Engineer: The target is the molybdopterin synthase sulfur carrier subunit from Betaproteobacteria: MLHILYFGHLVDALGTASEDFELPQTQTTVAGLCAILAERGAVWHEALIGNKSLKITVNKQFVDTDNLLKDGDEVAFVAFMVG

The starting design is an antibody Fv: VH: DVQLQESGPSLVKPSQTLSLTCSVTGDSITSRKWSWIRKFPGNRLEYMGYVYYDGTTYYNPSLKSRISITRDTSKNQYYLDLNSVTTEDTATYYCANTRDGYWGQGTLVTVSA VL: DIVLTQSPATLSVTPGNSVSLSCRASQSVSIVLHWYQQKSHESPRLLIKYASTLESGIPSRFRGRGRGTRFRLSINSVETEDFGMYFCQQSFSVPMTFGGGTKLEIK

In silico complex, binder last:
């Protein structure tokens, strides 16, 4: 079970500030999580795949999309202002 | 722009340790994840592992305990050590940041007696 | 490990014609499948991320599509500069893996 947090513009865009999420398998990367969440719709896809300014932390450490996710991880997505 | 350059010996004897350096310019190595990837004769590519800005590593299980990836933030360099090499480790070795598409030129390392 | 199988291994084409390259994954990688080009004596060059997103500076004649286990890279009206090796790569799960490549060569 992951603890996912959304910050900044993402709260309004996605309609939620947090969720618990069960990964479909072990060895899944942040990119994998983003792709699964992006299947929810175009807004999710643009926010998590299409936004090059997106910042991601796992357990309060900035990571890139290749970071391996583990059960119990806290994953935070942060979008800076789109200018 | 970000540039990566591999350096190290081009010839290593079997059973020795293959040691390579990646020098990064244009960005701090503490801002990204940095990887080692190798290309065997016959064009097969293998993702070897990575090191994060905080020193956390991931290694491909196929390399098991033979691989070590380290860094020196003061030199803006990261390193590959591959222990107990055989002729099957002959390959072109690349340092890379695959998320953003930055790759070094590659360095051919031949493992031969 | 997720195995990526590319076909054909070699594809001969006359410049001006169009081609399609295949990549099949042994299990779903969703859209987390990327395409690289590697010409002789050069580093791999990222063409497409996330199955279909063309990287900056890549000509629009390149197009990616697919999701799950089946992916294709299309090149419309092949140019002489397009000859070389093409690799798919997944980053959905670790270890990240590459396909065996397709060599695109002049007919």
């Amino acid at each position: 079970m992951l603890h996912i947090l959304y910050f900044g513009h993402l709260v309004d865009a996605l309609g939620t500030a947090s969720e618990d999420f069960e990964l479909p398998q072990t060895q899944t990367t942040v990119a994998g999580l983003c792709a699964i969440l992006a299947e929810r719709g175009a807004v999710w896809h643009e926010a998590l795949i299409g936004n090059k300014s997106l910042k991601i932390t796992v357990n309060k450490q900035f990571v890139d999309t290749d970071n391996l996710l583990k059960d119990g991880d806290e994953v935070a997505f942060v979008a800076f202002m789109v200018g | 722009d970000v540039q990566l350059q591999e350096s190290g010996p081009s010839l290593v004897k079997p059973s020795q340790t293959l040691s390579l350096t990646c020098s990064v310019t244009g960005d701090s190595i503490t801002s990204r994840k940095w990887s080692w990837i190798r290309k065997f004769p016959g064009n097969r590519l293998e993702y070897m592992g990575y090191v994060y800005y905080d020193g956390t590593t991931y290694y491909n299980p196929s390399l098991k305990s033979r691989i070590s990836i380290t860094r020196d933030t003061s030199k803006n360099q990261y390193y590959l050590d591959l222990n107990s090499v055989t002729t099957e480790d002959t390959a072109t070795y690349y340092c890379a940041n695959t998320r953003d598409g930055y790759w070094g030129q590659g360095t051919l390392v031949t493992v031969s007696a | 490990d997720i195995v990526l199988t590319q076909s054909p291994a070699t594809l001969s084409v006359t410049p001006g014609n169009s081609v399609s390259l295949s990549c099949r994954a042994s299990q779903s990688v969703s859209i987390v499948l990327h395409w690289y080009q590697q010409k002789s004596h050069e580093s791999p060059r990222l063409l497409i991320k996330y199955a279909s997103t063309l990287e900056s500076g890549i000509p629009s004649r390149f197009r990616g599509r697919g999701r799950g286990t089946r992916f294709r890279l299309s090149i419309n009206s092949v140019e002489t500069e397009d000859f070389g090796m093409y690799f798919c790569q997944q980053s959905f799960s670790v270890p990240m893996t590459f396909g065996g490549g397709t060599k695109l060569e002049i007919k």

How does it sit?

Analyst: Numbering runs sequentially along each chain; residues labelled VH or VL are the binder's, and the rest are the target's. VH meets the loop from Phe62 to Asn67, including the acidic Asp64 and Asp66. VL covers the Gln25 to Thr29 loop, Leu68, and a helical surface bearing Ala31, Gly32, Ile36, Glu39 and Ile49. All structures and outcomes here are model predictions, untested by experiment.

Engineer: What does VL F92S do? VL Phe92, in CDR-L3, packs against Gly32 and Ile36, and its backbone hydrogen-bonds to Thr29.

Analyst: It is predicted to diminish binding sharply, and no reliable pose emerges. Glycine leaves room on a helix for a flat ring to lie close, and serine is probably too small and polar to cover that patch.

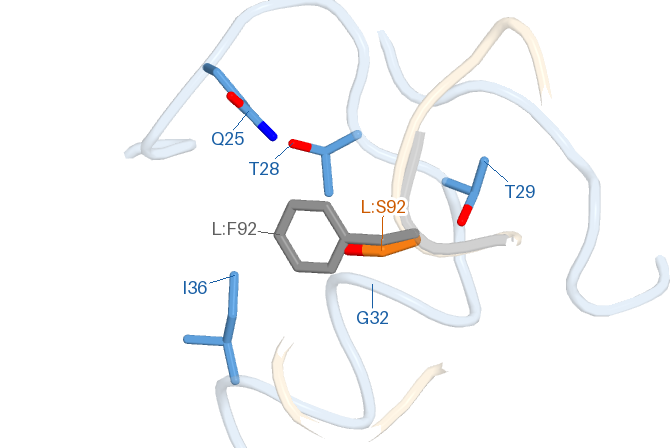
VL F92S near target Thr29, Gly32 and Ile36, with the old side chain gray, the new one orange and target residues blue. Only one of the repeated predictions is pictured each time, with dashes for its possible hydrogen bonds; some don't hold up in repeat predictions, and the text doesn't count them.

Engineer: And VH Y50R with VL Y50F/F92M? VH Tyr50 grazes Asp66, Asn67 and Leu68, VL Tyr50 rests on Ile49, and VL Phe92 covers Gly32 and Ile36.

Analyst: This variant comes out far behind in the prediction, again without a dependable pose. Losing the VL Phe92 ring is a plausible cause, but three simultaneous changes leave that unsettled.

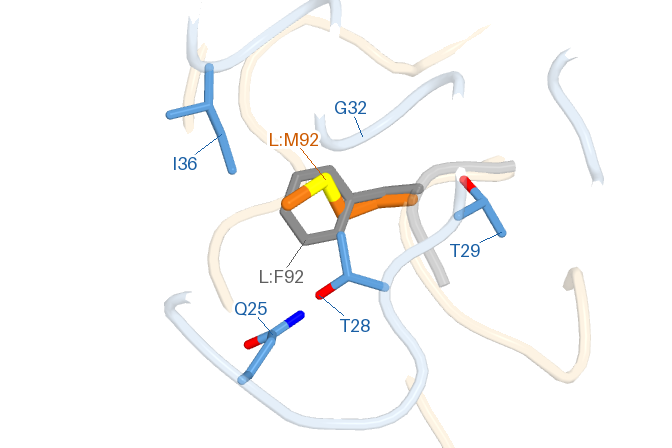
VL F92M near target Thr29, Gly32 and Ile36.

Engineer: What about VH R99A? VH Arg99, in CDR-H3, packs against Asp64.

Analyst: That is predicted to boost binding, and it becomes the working design. VH Ala99 keeps the Asp64 contact and adds a backbone hydrogen bond to Asp66, although VH Tyr53 loses its bond to the Phe62 backbone. The arginine forms no salt bridge, so removing its bulk may cheaply let the backbone approach.

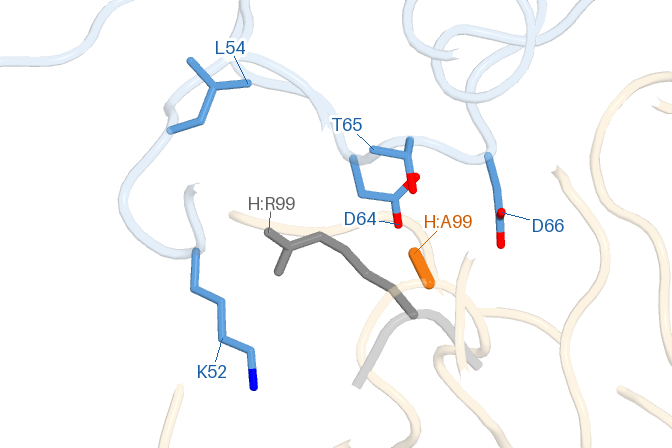
VH R99A near target Asp64, Thr65 and Asp66.

Engineer: How does VL S30A/I31W/Y50F fare? VL Ser30 hydrogen-bonds to Glu39, VL Ile31 touches Ile49, and VL Tyr50 now touches Ala31 and Ile49.

Analyst: It is expected to be a much weaker binder. The alanine cannot bond to Glu39, the tryptophan lies against Ala38, Glu39 and His45, and the phenylalanine keeps only Ala31. VH Ala99 also loses its Asp66 bond. Giving up both the Glu39 bond and the Ile49 packing may explain it, though the individual costs are unknown.

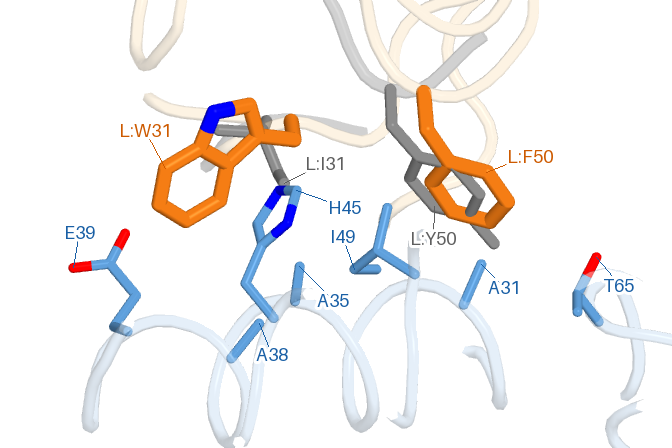
VL I31W/Y50F near target Ala31, Ala38, Glu39, His45 and Ile49.

Engineer: Take VL I31L alone, where the isoleucine packs on Ile49.

Analyst: It is computed to be unfavorable. Leucine only brushes Ala35, His45 and Ile49. VH Tyr52 gains contact with Asn67, but the bond from VH Ala99 to Asp66 disappears. The two side chains are the same size, so isoleucine's branching near the backbone probably fits better.

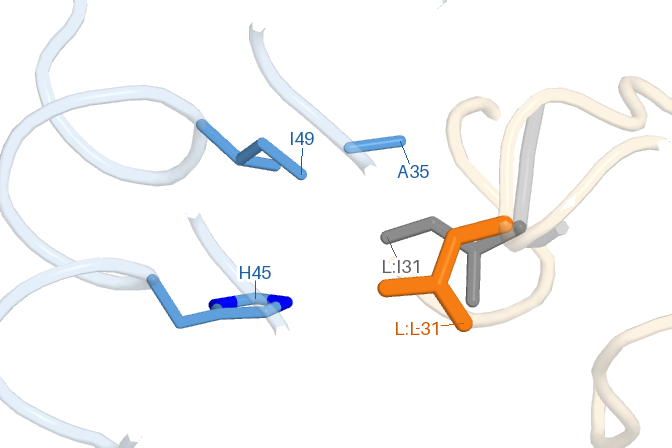
VL I31L near target Ala35, His45 and Ile49.

Engineer: And VL S30G, at the CDR-L1 serine that bonds to Glu39?

Analyst: That is predicted to be very harmful. Glycine makes no lasting target contact. The hydroxyl's bond to the carboxylate likely matters, and glycine may also loosen the loop.

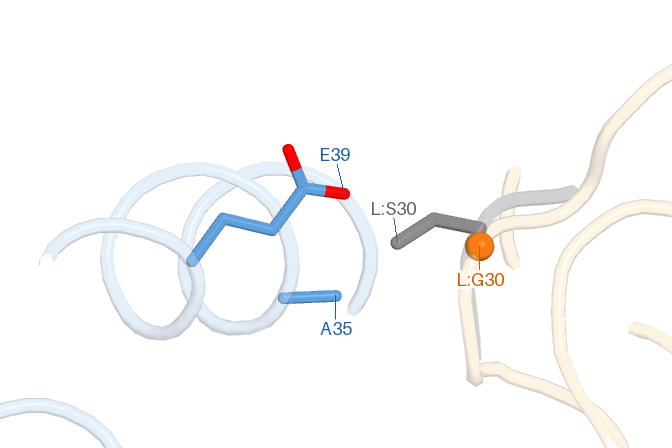
VL S30G near target Ala35 and Glu39.

Engineer: What happens with VL S91T/S93T/V94M? VL Ser91 bonds to Thr29 through its backbone, and VL Ser93 touches Gln27. VL Val94 packs on Gln27 and Leu68 and shares a backbone hydrogen bond with Gln27.

Analyst: The trio comes out ahead in the prediction and is carried forward. Those backbone bonds persist, VL Thr93 also reaches Gln25, and VL Met94 packs against Thr29 and Leu68. VH Tyr52 gains a bond to the Val63 backbone, while VH Lys33 loses its Asp66 salt bridge. Larger side chains may fill the space better, but none can be credited individually.

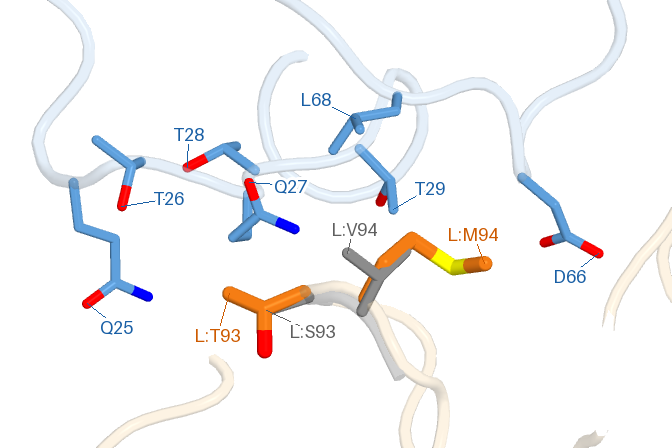
VL S93T/V94M near target Gln25, Gln27, Thr29 and Leu68.

Engineer: Then VH K33S? VH Lys33, in CDR-H1, lies against Asp64 and Asp66, with a salt bridge to Asp64.

Analyst: This is expected to be a stronger binder, and the working design takes it on. VH Ser33 hydrogen-bonds to Asn67 and Asp64, the latter through its backbone as well. VH Tyr50 gains Asn67 packing and a bond to the Leu68 backbone. VH Tyr52 trades bonds to the Phe62 and Val63 backbones for packing on Asn67. A short polar residue may seat this loop more closely than a long, flexible lysine does, outweighing the salt bridge.

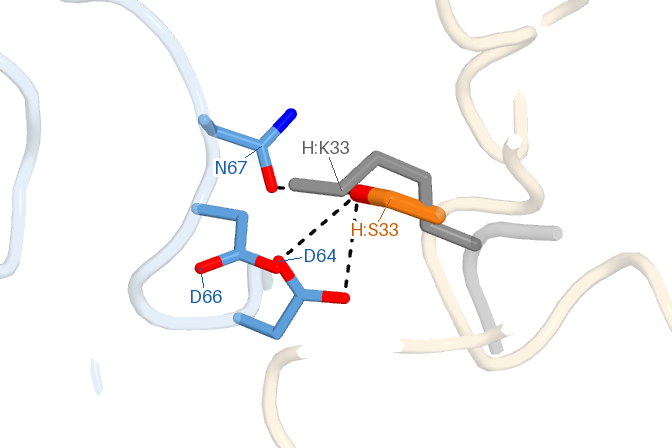
VH K33S near target Asp64, Asp66 and Asn67.

Engineer: How about VH Y52L? VH Tyr52, in CDR-H2, sits against Val63 and Asn67.

Analyst: Predicted binding stays about level, so the tyrosine remains. Leucine holds Asn67 but gives up Val63, suggesting that the ring's extra contact adds little.

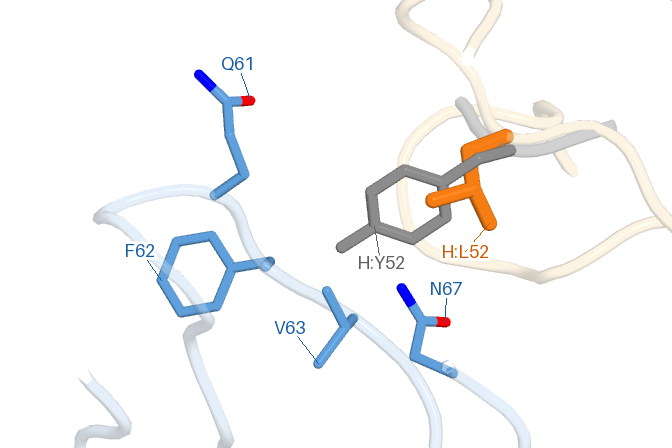
VH Y52L near target Val63 and Asn67.

Engineer: And its neighbor, VH Y53R? VH Tyr53 packs on Gln61 and hydrogen-bonds to it.

Analyst: It is computed to be neutral and is not adopted. Arginine instead lies against Phe62 and bonds to its backbone, apparently exchanging one contact for a comparable one.

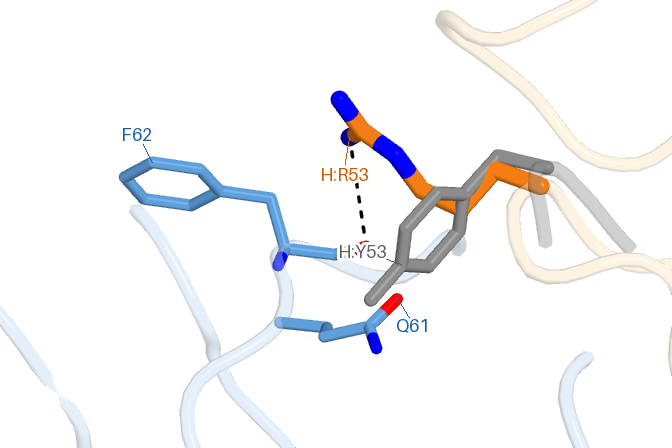
VH Y53R near target Gln61 and Phe62.

Engineer: Consider VH T98G/A99S with VL V32L. VH Thr98 bonds to Asp66, VH Ala99 touches Asp64 and bonds to Asp66 by its backbone, and VL Val32 rests on Ala31.

Analyst: Together they are predicted to diminish binding greatly. Glycine loses the Asp66 bond, while serine keeps the backbone bond but not the Asp64 packing. Leucine touches Ala31 and Ala35, and VL Tyr50 comes off Ala31. Poorer engagement of the aspartates or crowding at the helix could each be responsible.

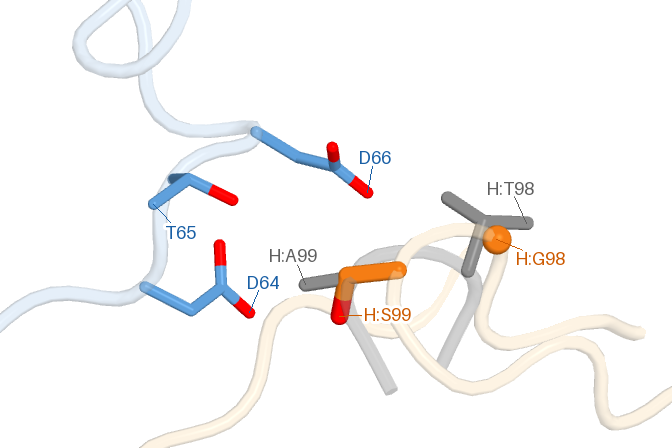
VH T98G/A99S near target Asp64 and Asp66.

Engineer: What of VH R32Y/Y50W/Y58F? VH Arg32 skims Asp64, VH Tyr50 packs on Asn67 and bonds to the Leu68 backbone, and VH Tyr58 touches Leu68.

Analyst: The prediction puts it behind the working design. VH Tyr32 still only skims Asp64, VH Trp50 has no stable contact, and VH Phe58 touches Gln27 and Leu68. VH Tyr52 and VH Tyr53 rearrange their packing, and VL Thr93 leaves Gln25 and Gln27. The lost VH Tyr50 contacts may contribute, but that substitution is not isolated.

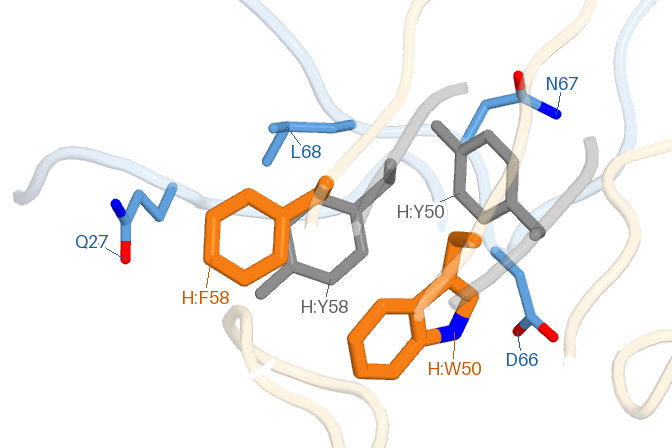
VH Y50W/Y58F near target Gln27, Asn67 and Leu68.

Engineer: What does VL F92Y do to the phenylalanine over Gly32 and Ile36?

Analyst: It is predicted to be harmless, with no clear gain, so phenylalanine stays. Tyrosine preserves that packing and the Thr29 backbone bonds, and VH Tyr52 picks up a bond to the Phe62 backbone. Set beside the serine variant, this suggests that the ring is what counts.

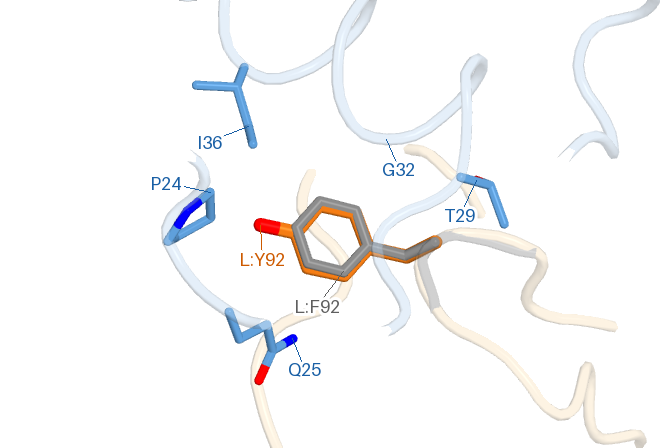
VL F92Y near target Thr29, Gly32 and Ile36.

Engineer: And the reversion VL T93S? VL Thr93 touches Gln25 and Gln27.

Analyst: Expected binding hardly moves, and threonine is retained. Serine keeps only Gln27, while VH Ser31 gains contact with Val63. The earlier CDR-L3 gain therefore probably owes more to VL Thr91, VL Met94 or both.

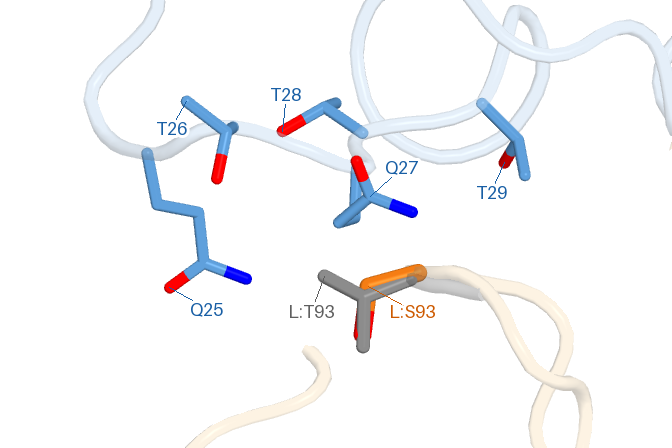
VL T93S near target Gln25 and Gln27.

Engineer: How does VH A99R with VL I31A/Y50V compare? VH Ala99 contacts both aspartates, VL Ile31 meets Ile49, and VL Tyr50 meets Ala31 and Ile49.

Analyst: It is computed to be strongly unfavorable. Arginine retains Asp64 but loses the Asp66 backbone bond, alanine merely grazes Ala35, and valine keeps only Ile49. Undoing a substitution predicted to be helpful while thinning the helix packing probably compounds the loss.

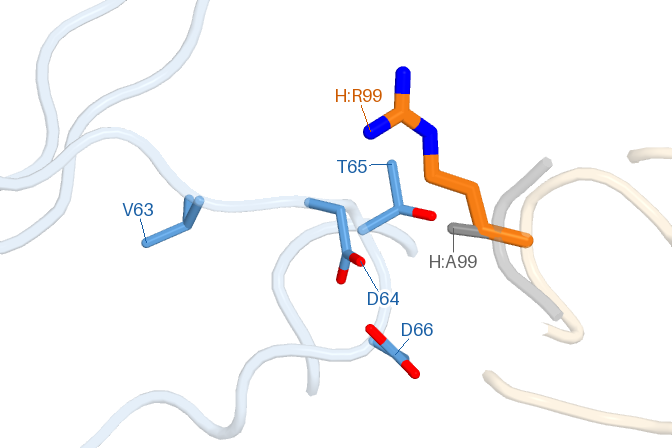
VH A99R near target Asp64 and Asp66.

Engineer: What about VH Y58N, where the tyrosine leans on Leu68?

Analyst: It comes out about even in the prediction and is not kept. Asparagine scarcely reaches Leu68. VH Tyr50 switches from Asn67 and Leu68 to packing and bonding with Asp66, and VH Tyr53 replaces VH Tyr52 on Val63. These shifts may compensate, or the original contact may be minor.

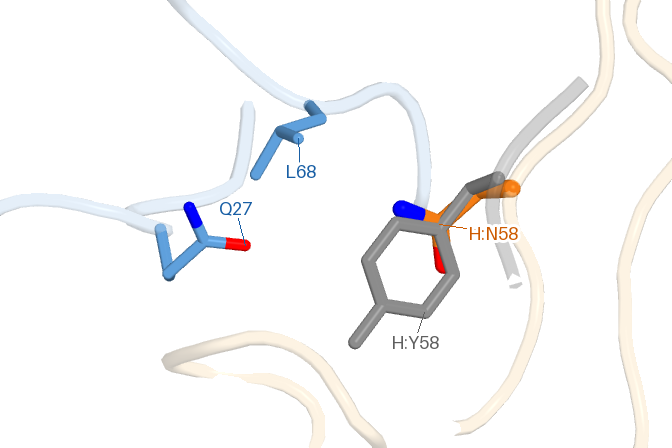
VH Y58N near target Gln27 and Leu68.

Engineer: And VH Y53Q, at the tyrosine bonded to Gln61?

Analyst: No real change in binding is predicted, so the working design stands. Glutamine makes only glancing contact with Phe62, Val63 and Asp64, which suggests that the Gln61 interaction is dispensable.

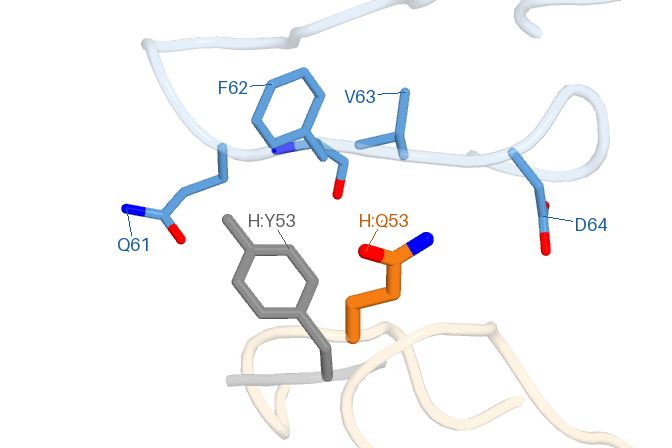
VH Y53Q near target Gln61, Phe62, Val63 and Asp64.

Engineer: Which design is best overall?

Analyst: The one carrying VH K33S/R99A and VL S91T/S93T/V94M. It is expected to be a much stronger binder than the start, with a confidently modelled interface: VH: DVQLQESGPSLVKPSQTLSLTCSVTGDSITSRSWSWIRKFPGNRLEYMGYVYYDGTTYYNPSLKSRISITRDTSKNQYYLDLNSVTTEDTATYYCANTADGYWGQGTLVTVSA VL: DIVLTQSPATLSVTPGNSVSLSCRASQSVSIVLHWYQQKSHESPRLLIKYASTLESGIPSRFRGRGRGTRFRLSINSVETEDFGMYFCQQTFTMPMTFGGGTKLEIK

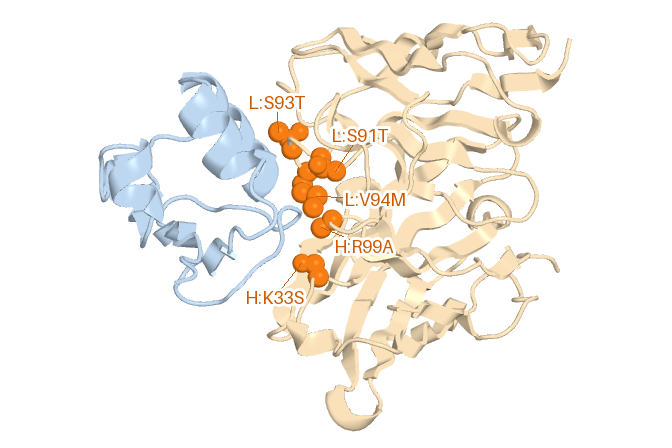
The final complex, with the target pale blue, the binder pale orange and side chains that differ from the start as orange spheres.

Engineer: So what does this target want from a binder?

Analyst: Along the helical surface, the predictions favor an aromatic ring at VL 92 over Gly32 and Ile36, serine at VL 30 for Glu39, and isoleucine at VL 31 against Ile49. CDR-L3 keeps its backbone bonds to Gln27 and Thr29, with VL Thr91 and VL Met94 favored together.

At Asp64 and Asp66, they favor small residues that hydrogen-bond at close range: serine at VH 33 and, through its backbone, alanine at VH 99. VH Thr98 and both Tyr50 residues, in VH and VL, seem worth keeping, though they change only in combinations. VH 52, 53 and 58 and VL 93 tolerate the single substitutions tried.

The predictions argue against removing the VL 92 ring or the VL 30 hydroxyl, reshaping VL Ile31, or placing long basic side chains at VH 33 and 99 simply because the target is acidic there.